Changing a nanobody against a Methanoregula response regulator

The target is a response regulator from Methanoregula, possibly just one domain of the protein.

Target sequence: MAKVLIIEDSSFQRKILSEILTESGFEVILTENGREGIERTEQLKPDLIITDLLMPDVNGFQVLEALRAKKLNVPVIIVTSDIQKTTALRCRDLGAHAVLNKPVNKDQVLSAVRDAIRVQ

Starting nanobody, numbered sequentially along its chain: QVQLVESGGGLVQAGGSLRLSCAASGIIFKKYSAAWYRQDPGKQRALVARIYQGGIAEYDDSVKGRFTISRDNAKNTVHLQMNSLKPEDTAVYYCNAIIVSEAESYWGQGTQVTVSS

The predicted pose of the binder on its target:
């Protein structure tokens, strides 16, 4: 059973993503901030991370940078309300597998997740 | 020098209302995503409501339909209208401003909200 770690400070968004993923047979690890997300990634070695960009203190860019610095080869899907083209390019330069714009639906999430895990 | 200053907290009976305000200096608030977080003793700050740069709002499930976040660009302020208050809404409330492209995140000092039964 593949493990997906979610980094999202919105409880509403965490519930939506968790329901989508658990319904489709994924194990879900929920975290509420970037620091917790990095720590749990090191501890639990998930198969995939889904993270928001817009978080206080440790944002999604900093999550990507920390994973690279720690040489953690976990694919990362960004889910963000920031639709700027430069944001998506920066995420991909930092190694993000995909960037999805909020609001997301079940098909978008599952397609991106299955693609990210298959490419591994 | 960036400052976020919260006001409007206080003591209120259950069922009552409060309006929190967050005044910003040193930044133009409309360029930021703004949020209200709450903190209970011994716990991490938890998101209550967020308003994105484009004006879309997001709420914790426990406050949906009771709380409204809004922005007043003319006054450089963000507000949280808190209606139908419950004792479990008692917490310190913090204003937060984020602009991810600049890696900037700012916090206010907090305002106490106390809801008596």
């Amino acid at each position: 059973m593949a493990k997906v770690l979610i980094i999202e400070d919105s409880s509403f968004q965490r519930k939506i993503l968790s329901e989508i993923l658990t319904e489709s047979g994924f194990e879900v690890i929920l975290t509420e901030n970037g620091r917790e997300g990095i720590e749990r990634t090191e501890q639990l070695k998930p198969d995939l991370i889904i993270t928001d960009l817009l978080m206080p203190d440790v944002n999604g860019f900093q999550v990507l940078e920390a994973l690279r610095a720690k040489k953690l080869n976990v694919p990362v899907i960004i889910v963000t309300s920031d639709i700027q083209k430069t944001t998506a390019l920066r995420c991909r330069d930092l190694g993000a597998h995909a960037v999805l714009n909020k609001p997301v639906n079940k098909d978008q999430v599952l397609s991106a997740v299955r693609d990210a895990i298959r490419v591994q | 020098q960036v400052q976020l200053v919260e006001s409007g907290g206080g003591l209120v009976q259950a069922g009552g209302s409060l309006r929190l305000s967050c005044a910003a200096s040193g930044i133009i608030f409309k360029k930021y995503s703004a949020a209200w977080y709450r903190q209970d003793p011994g716990k991490q700050r938890a998101l209550v409501a967020r308003i994105y740069q484009g004006g879309i709002a997001e709420y914790d499930d426990s406050v949906k339909g009771r709380f409204t976040i809004s922005r007043d660009n003319a006054k450089n302020t963000v507000h949280l209208q808190m209606n139908s208050l419950k004792p479990e809404d008692t917490a310190v409330y913090y204003c937060n401003a984020i602009i991810v492209s600049e890696a900037e995140s700012y916090w206010g000092q907090g305002t106490q909200v106390t809801v008596s039964s």

The structures here are computed rather than measured, so every effect on binding is a prediction.

Step 1. S101Q lengthens a CDR3 serine that only grazes the target's Arg90. The variant ranks about level with the starting design, which remains the baseline. Gln101 lies against the target's Phe61, hydrogen bonds to Thr87 and makes a backbone hydrogen bond with Arg90. These added contacts bring no clear predicted gain, perhaps because ordering a flexible polar side chain costs as much as they return.

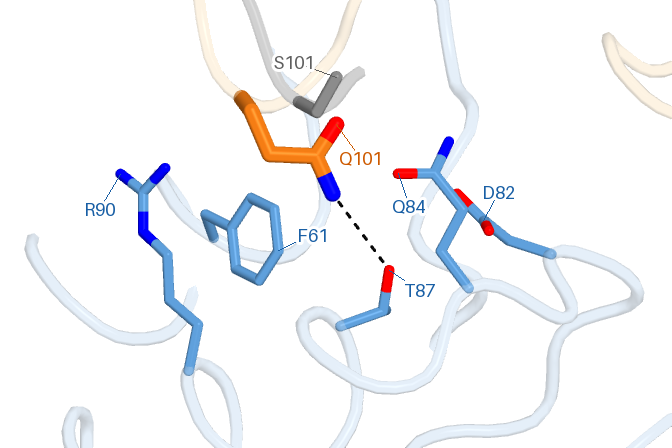
S101Q near target Phe61, Thr87 and Arg90, with the old side chain in gray, the new one in orange and target residues in blue. The close-ups each come from a single predicted structure, whose polar contacts are dashed; the text follows the consensus of the predictions, so the two can differ.

Step 2. Q53T shortens a CDR2 glutamine that has no consistent contact with the target. Predicted affinity is far lower, and the change is dropped. The model cannot place this variant on the target with confidence. Since Gln53 had no steady interaction to lose, the contacts do not explain the result.

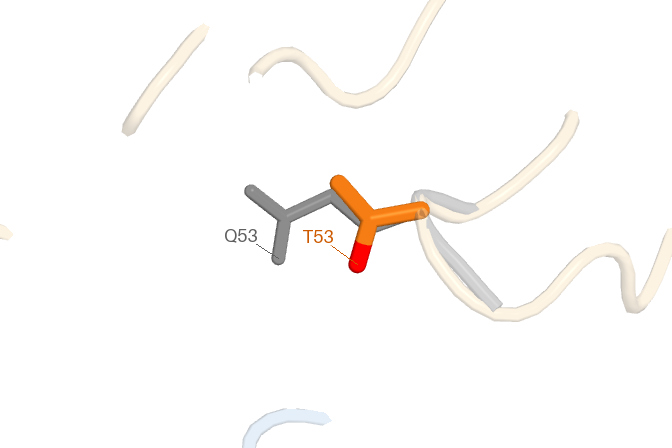
Q53T, with the variant laid onto the baseline's pose and no target residue close enough to draw.

Step 3. I56R/V100P alters two loops. In CDR2, Ile56 makes no lasting contact, while in CDR3, Val100 rests against the target's Leu53, Leu54, Asn59 and Phe61. The pair ranks higher and becomes the baseline. Arg56 hydrogen bonds to the target's Ser81, and Pro100 only brushes Leu54 and Asp82. The binder's Ser33 and Arg50 also stop packing against target Leu54. The new bond or a stiffer CDR3 might outweigh the lost packing, but neither change can be credited alone.

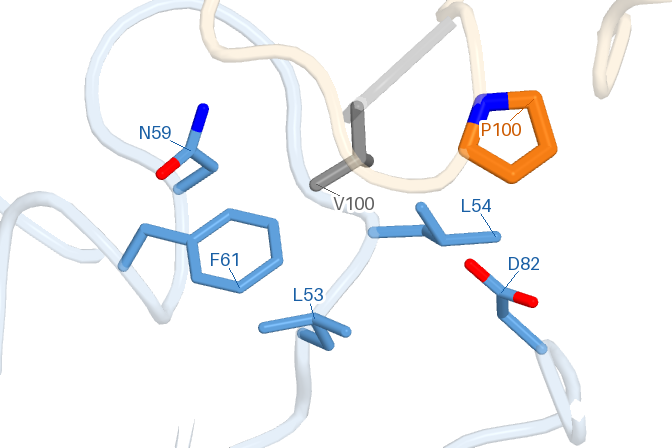
V100P with target Leu53, Leu54, Asn59, Phe61 and Asp82.

Step 4. R50H replaces the CDR2 arginine that forms a salt bridge with the target's Asp9. The calculation strongly disfavors it, so Arg50 stays. No reliable binding pose emerges. Histidine is shorter than arginine and mostly uncharged at neutral pH, so it probably cannot sustain an ion pair that helps position the nanobody.

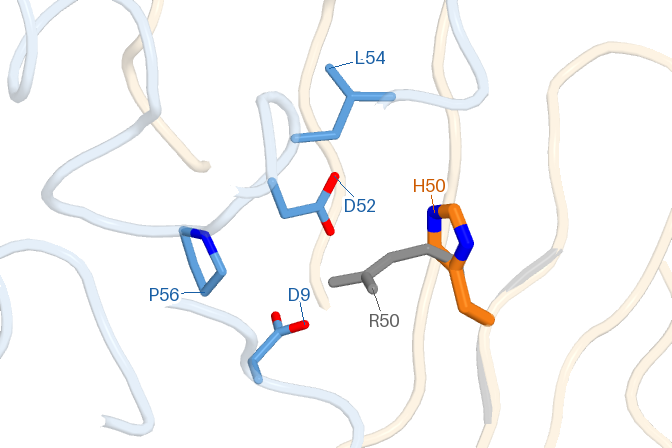
R50H laid onto the baseline's pose, near target Asp9, Asp52, Leu54 and Pro56.

Step 5. S105Y puts an aromatic ring in place of a CDR3 serine that sits against the target's Pro56 and hydrogen bonds to the backbone of Asp57. The variant is a much poorer predicted binder and is set aside. Its placement on the target is uncertain. Tyrosine has a hydroxyl too, but holds it much farther from the main chain, so it is unlikely to fit the same space or make the same bond.

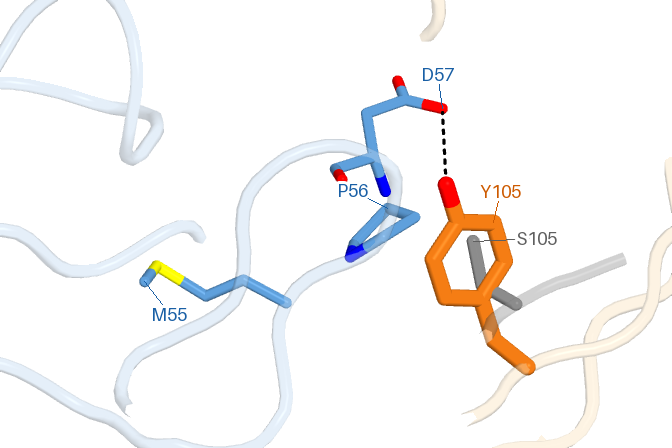
S105Y beside target Met55, Pro56 and Asp57.

Step 6. Q53T returns, now on the baseline carrying Arg56 and Pro100, where Gln53 lightly touches the target's Gln84. This time predicted affinity is higher, and the variant becomes the baseline. Thr53 packs against the target's Asp82 and hydrogen bonds with it through both side chain and backbone. The neighboring binder residue, Tyr52, also gains packing on Asp82. A short hydroxyl side chain is a good partner for a nearby carboxylate, and the changes from step 3 may have brought the two within reach. The contrast with step 2 shows that a change's value can depend on the rest of the design.

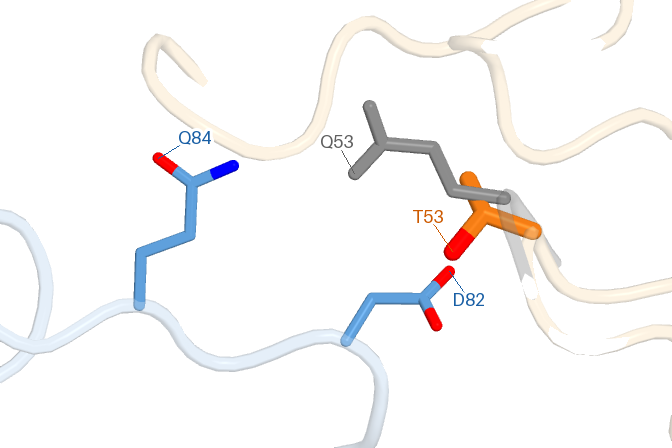
Q53T next to target Asp82 and Gln84.

Step 7. E58L/S105F makes two polar positions hydrophobic. Glu58, in CDR2, packs against the target's Gln13 and hydrogen bonds to it, while Ser105 holds its contacts with Pro56 and Asp57. The pair ranks far lower and is not kept. The model finds no convincing arrangement of the complex. Neither new side chain can hydrogen bond, so either could be responsible, although step 5 suggests that a ring at position 105 may be enough.

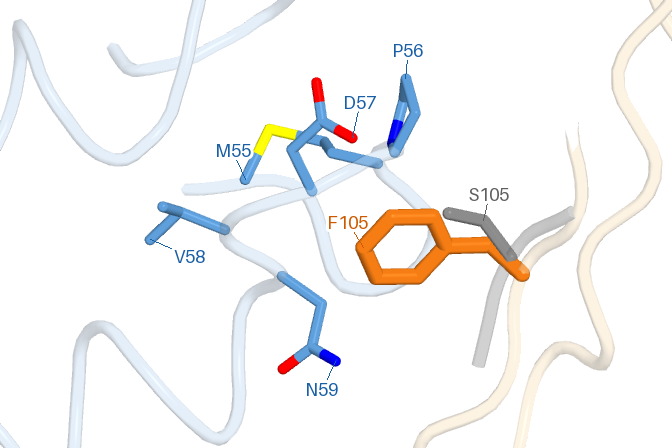
S105F laid onto the baseline's pose, beside target residues Met55 through Asn59.

Step 8. E102T removes the charge from a CDR3 glutamate that forms a salt bridge with the target's Arg90. The calculation favors the change, which joins the baseline. Thr102 makes only glancing contact with the target's Asn59, Phe61 and Arg90, so new contacts do not account for the gain. Possibly the salt bridge was worth little, as solvent-exposed ones often are, and a smaller neutral residue sits more easily near the phenylalanine.

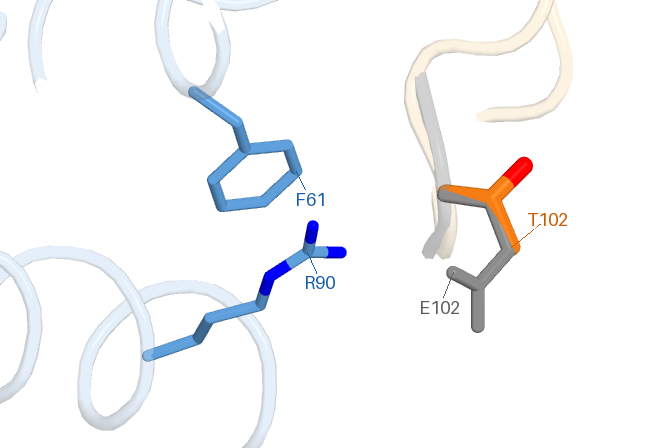
E102T with target Phe61 and Arg90.

Step 9. S33V/P100V changes a CDR1 serine that barely reaches the target's Asp82 and restores valine in place of Pro100, which by now packs on that same aspartate. The result is a better predicted binder, and both changes carry forward. Val33 lightly touches the target's Leu54 and Asp82. Val100 packs against Asp82 and Gln84, different partners from those it had at the start. The valines may fill this region more snugly, though their separate contributions are unknown. Proline is evidently not required at position 100 in this setting.

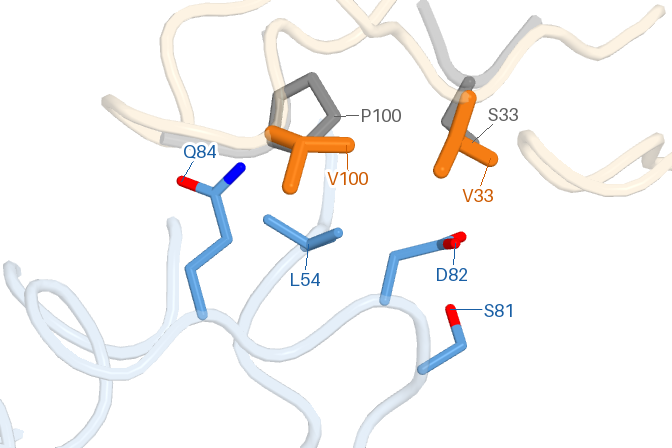
P100V and S33V near target Leu54, Ser81, Asp82 and Gln84.

Step 10. Y59F removes the hydroxyl from a CDR2 tyrosine that just grazes the target's Phe12. Predicted affinity is essentially unchanged, and the baseline keeps Tyr59. The new ring makes the same faint contact, which suggests that the hydroxyl adds little to the interface.

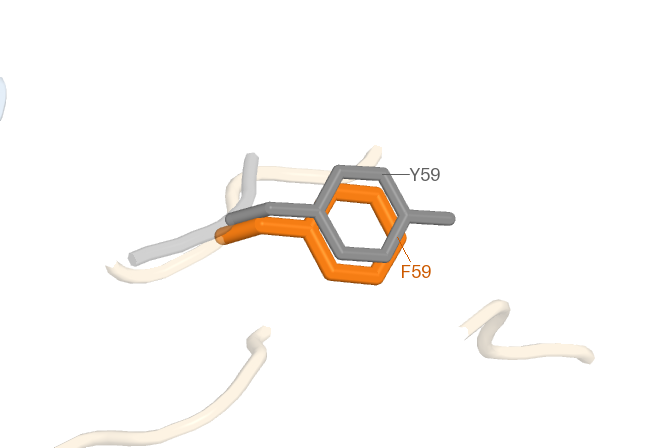
Y59F, with no target residue near enough to be drawn.

Step 11. R50V/S101K replaces Arg50, the salt bridge partner of target Asp9, and Ser101, which skims the target's Gln84 and Thr87. The calculation strongly disfavors the pair, and the baseline stands. The nanobody adopts a different pose, with Val50 against the target's Leu89 and Lys101 barely reaching Arg90. Losing the Asp9 salt bridge is the likeliest cause, in line with step 4, but a positive lysine near the target's arginine could also contribute.

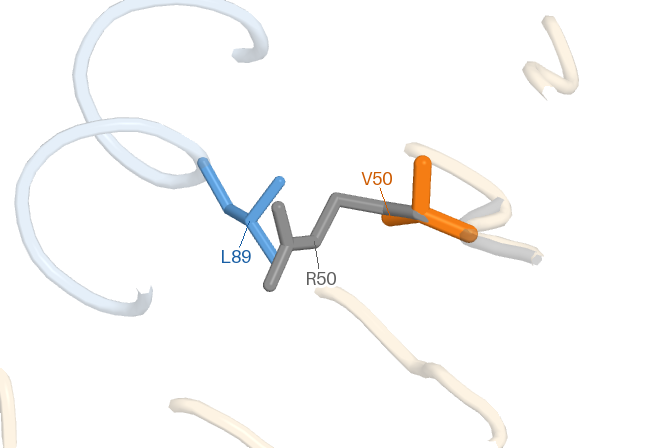
R50V near target Leu89, with the baseline nanobody laid onto the new pose.

Step 12. E58Q/S105Y neutralizes Glu58, which bonds to the target's Gln13, and again puts tyrosine in place of Ser105 beside Pro56 and Asp57. Predicted affinity falls sharply, so neither change is kept. Gln58 still packs on the target's Gln13, but it now also touches Ser10 and hydrogen bonds there instead. Tyr105 lies against Pro56 and Asp57 without serine's bond to the backbone, and the binder's Ala103 loses both its packing and its backbone hydrogen bond with target Asn59. The ring may be pushing CDR3 off this loop. Because S105Y alone was strongly disfavored, the step says little about Gln58.

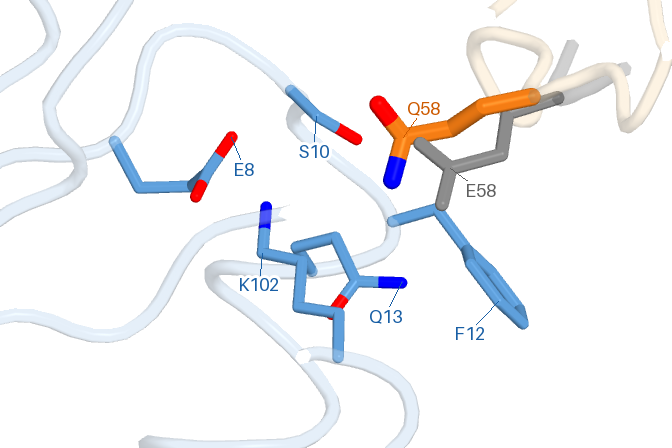
E58Q among target Glu8, Ser10, Phe12, Gln13 and Lys102.

Step 13. I98V/I99S trims two adjacent CDR3 residues. Ile98 packs across the target's Leu54, Met55 and Pro56, whereas Ile99 hardly touches Leu54. The variant ranks about the same, leaving the baseline in place. Val98 keeps Leu54 and Pro56 but loses Met55, and Ser99 remains a marginal contact. The binder's Val100 trades packing on target Gln84 for packing on Leu54, which may help offset the smaller side chains.

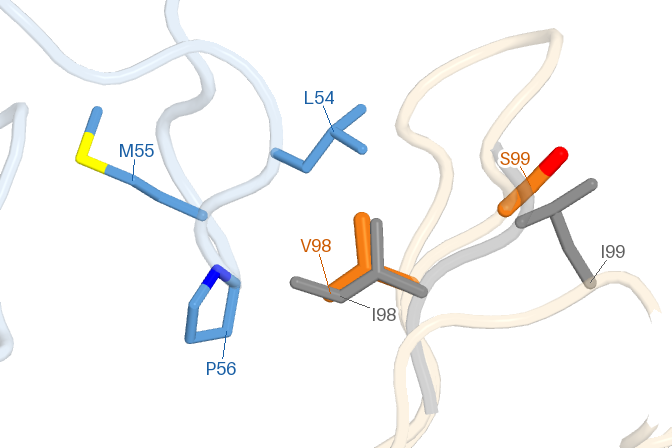
I98V and I99S with target Leu54, Met55 and Pro56.

Step 14. N96V/S105V changes two CDR3 residues that both rest on the target's Pro56, with Ser105 also bonding to the Asp57 backbone. This is a far poorer predicted binder, and it is discarded. Val96 has no steady contact, and Val105 touches Pro56 but cannot make serine's hydrogen bond. The binder's Ile98 comes off Pro56, and Ala103 again loses its hold on target Asn59. The binder's Arg50 gains salt bridges with the target's Glu8 and Asp52, while coming close to the like-charged Lys102. The new ion pairs apparently cannot make up for a loosened CDR3, though either valine could be the cause.

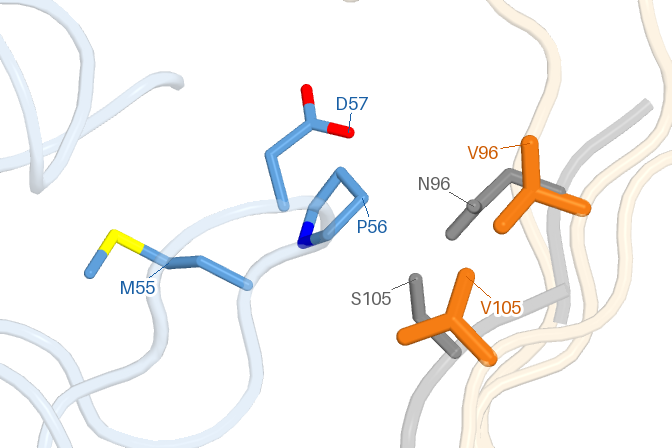
S105V and N96V beside target Met55, Pro56 and Asp57.

Step 15. I98M/A103P replaces Ile98, on the target's Leu54, Met55 and Pro56, along with Ala103, which packs against Asn59 and Phe61 and makes a backbone hydrogen bond with Asn59. The pair ranks far below the baseline and is dropped. Met98 keeps all three partners, but Pro103 loses alanine's contacts and meets the target's Gln62 instead. The binder's Val33, Tyr52 and Val100 gain packing on target Leu54, while Thr53 and Val100 lose it on Asp82, and Glu58 on Gln13. Proline, which has no backbone NH and restricts loop shape, is the likelier cause, although it is not tested alone.

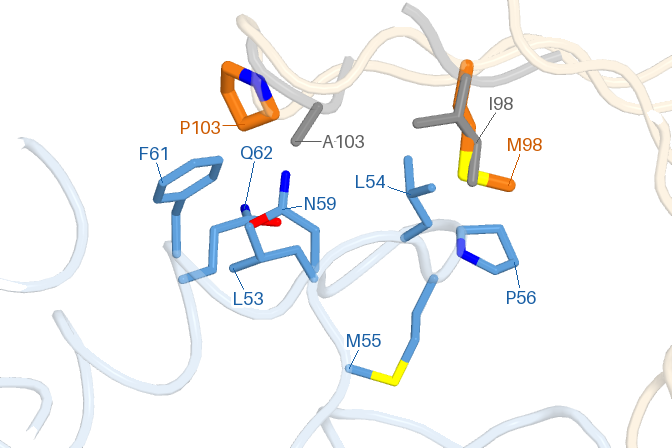
I98M and A103P with target Leu54, Met55, Pro56, Asn59, Phe61 and Gln62.

Step 16. I28T/I98V combines a change at CDR1 Ile28, which has no stable target contact, with another shortening of Ile98 over the target's Leu54, Met55 and Pro56. The calculation shows no real preference, and the baseline is retained. Thr28 likewise makes no steady contact, and Val98 packs only on Leu54. Together with step 13, this suggests that position 98 tolerates a slightly smaller hydrophobic residue.

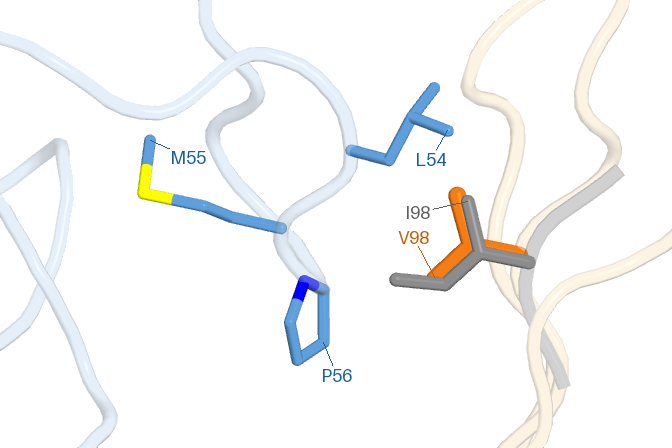
I98V against target Leu54, Met55 and Pro56.

The best design overall is the baseline from step 9. It carries S33V/Q53T/I56R/E102T, with position 100 back at its original valine. It ranks far higher than the start, and its interface is predicted with confidence.

Final sequence: QVQLVESGGGLVQAGGSLRLSCAASGIIFKKYVAAWYRQDPGKQRALVARIYTGGRAEYDDSVKGRFTISRDNAKNTVHLQMNSLKPEDTAVYYCNAIIVSTAESYWGQGTQVTVSS

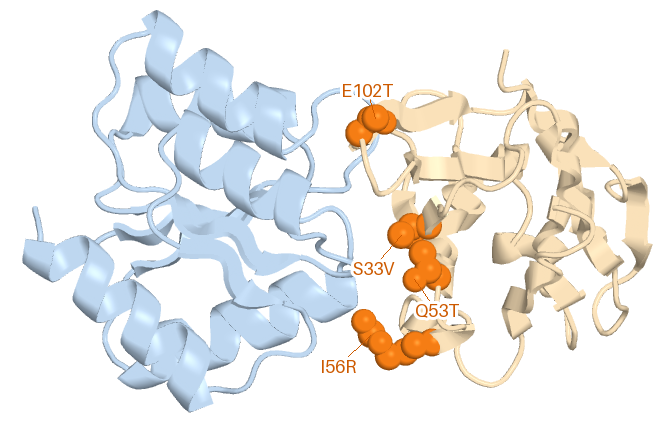
The final complex, with the target in pale blue, the nanobody in pale orange and side chains that differ from the start as orange spheres.

The predictions favor a binder that closely covers the target loop from Leu54 to Phe61. The binder's Tyr37, Asn96, Ile98, Ser105 and Trp107 gather around target Pro56, with Ser105 and Trp107 also hydrogen bonding to Asp57. Position 98 suits isoleucine and appears to tolerate valine. Position 105 is best left as a small hydrogen-bonding serine, since every variant with tyrosine, phenylalanine or valine there ranks far lower. Ala103 supplies a small side chain and a backbone bond to target Asn59, making proline a risky substitute.

At the target's Asp9, the predictions favor the long, positive Arg50, supported by a hydrogen bond from Tyr37 and packing from Leu47. The binder's Gln44, Glu58 and Asp60 add hydrogen bonds to target Asn33, Gln13 and Ser11, respectively, though none of the three is tested alone. Target Asp82 suits a short hydroxyl side chain at binder position 53, flanked by Tyr52 and Val100. That benefit appears only after I56R/V100P, even though Arg56 is not among the main final contacts.

Near the target's Phe61 and Arg90, neutral Thr102 is favored over a glutamate that makes a salt bridge, and extra contacts from binder position 101 bring no clear gain. The moves to avoid are removing the charge at position 50, crowding position 105 and disturbing CDR3's backbone bond with the target's Asn59.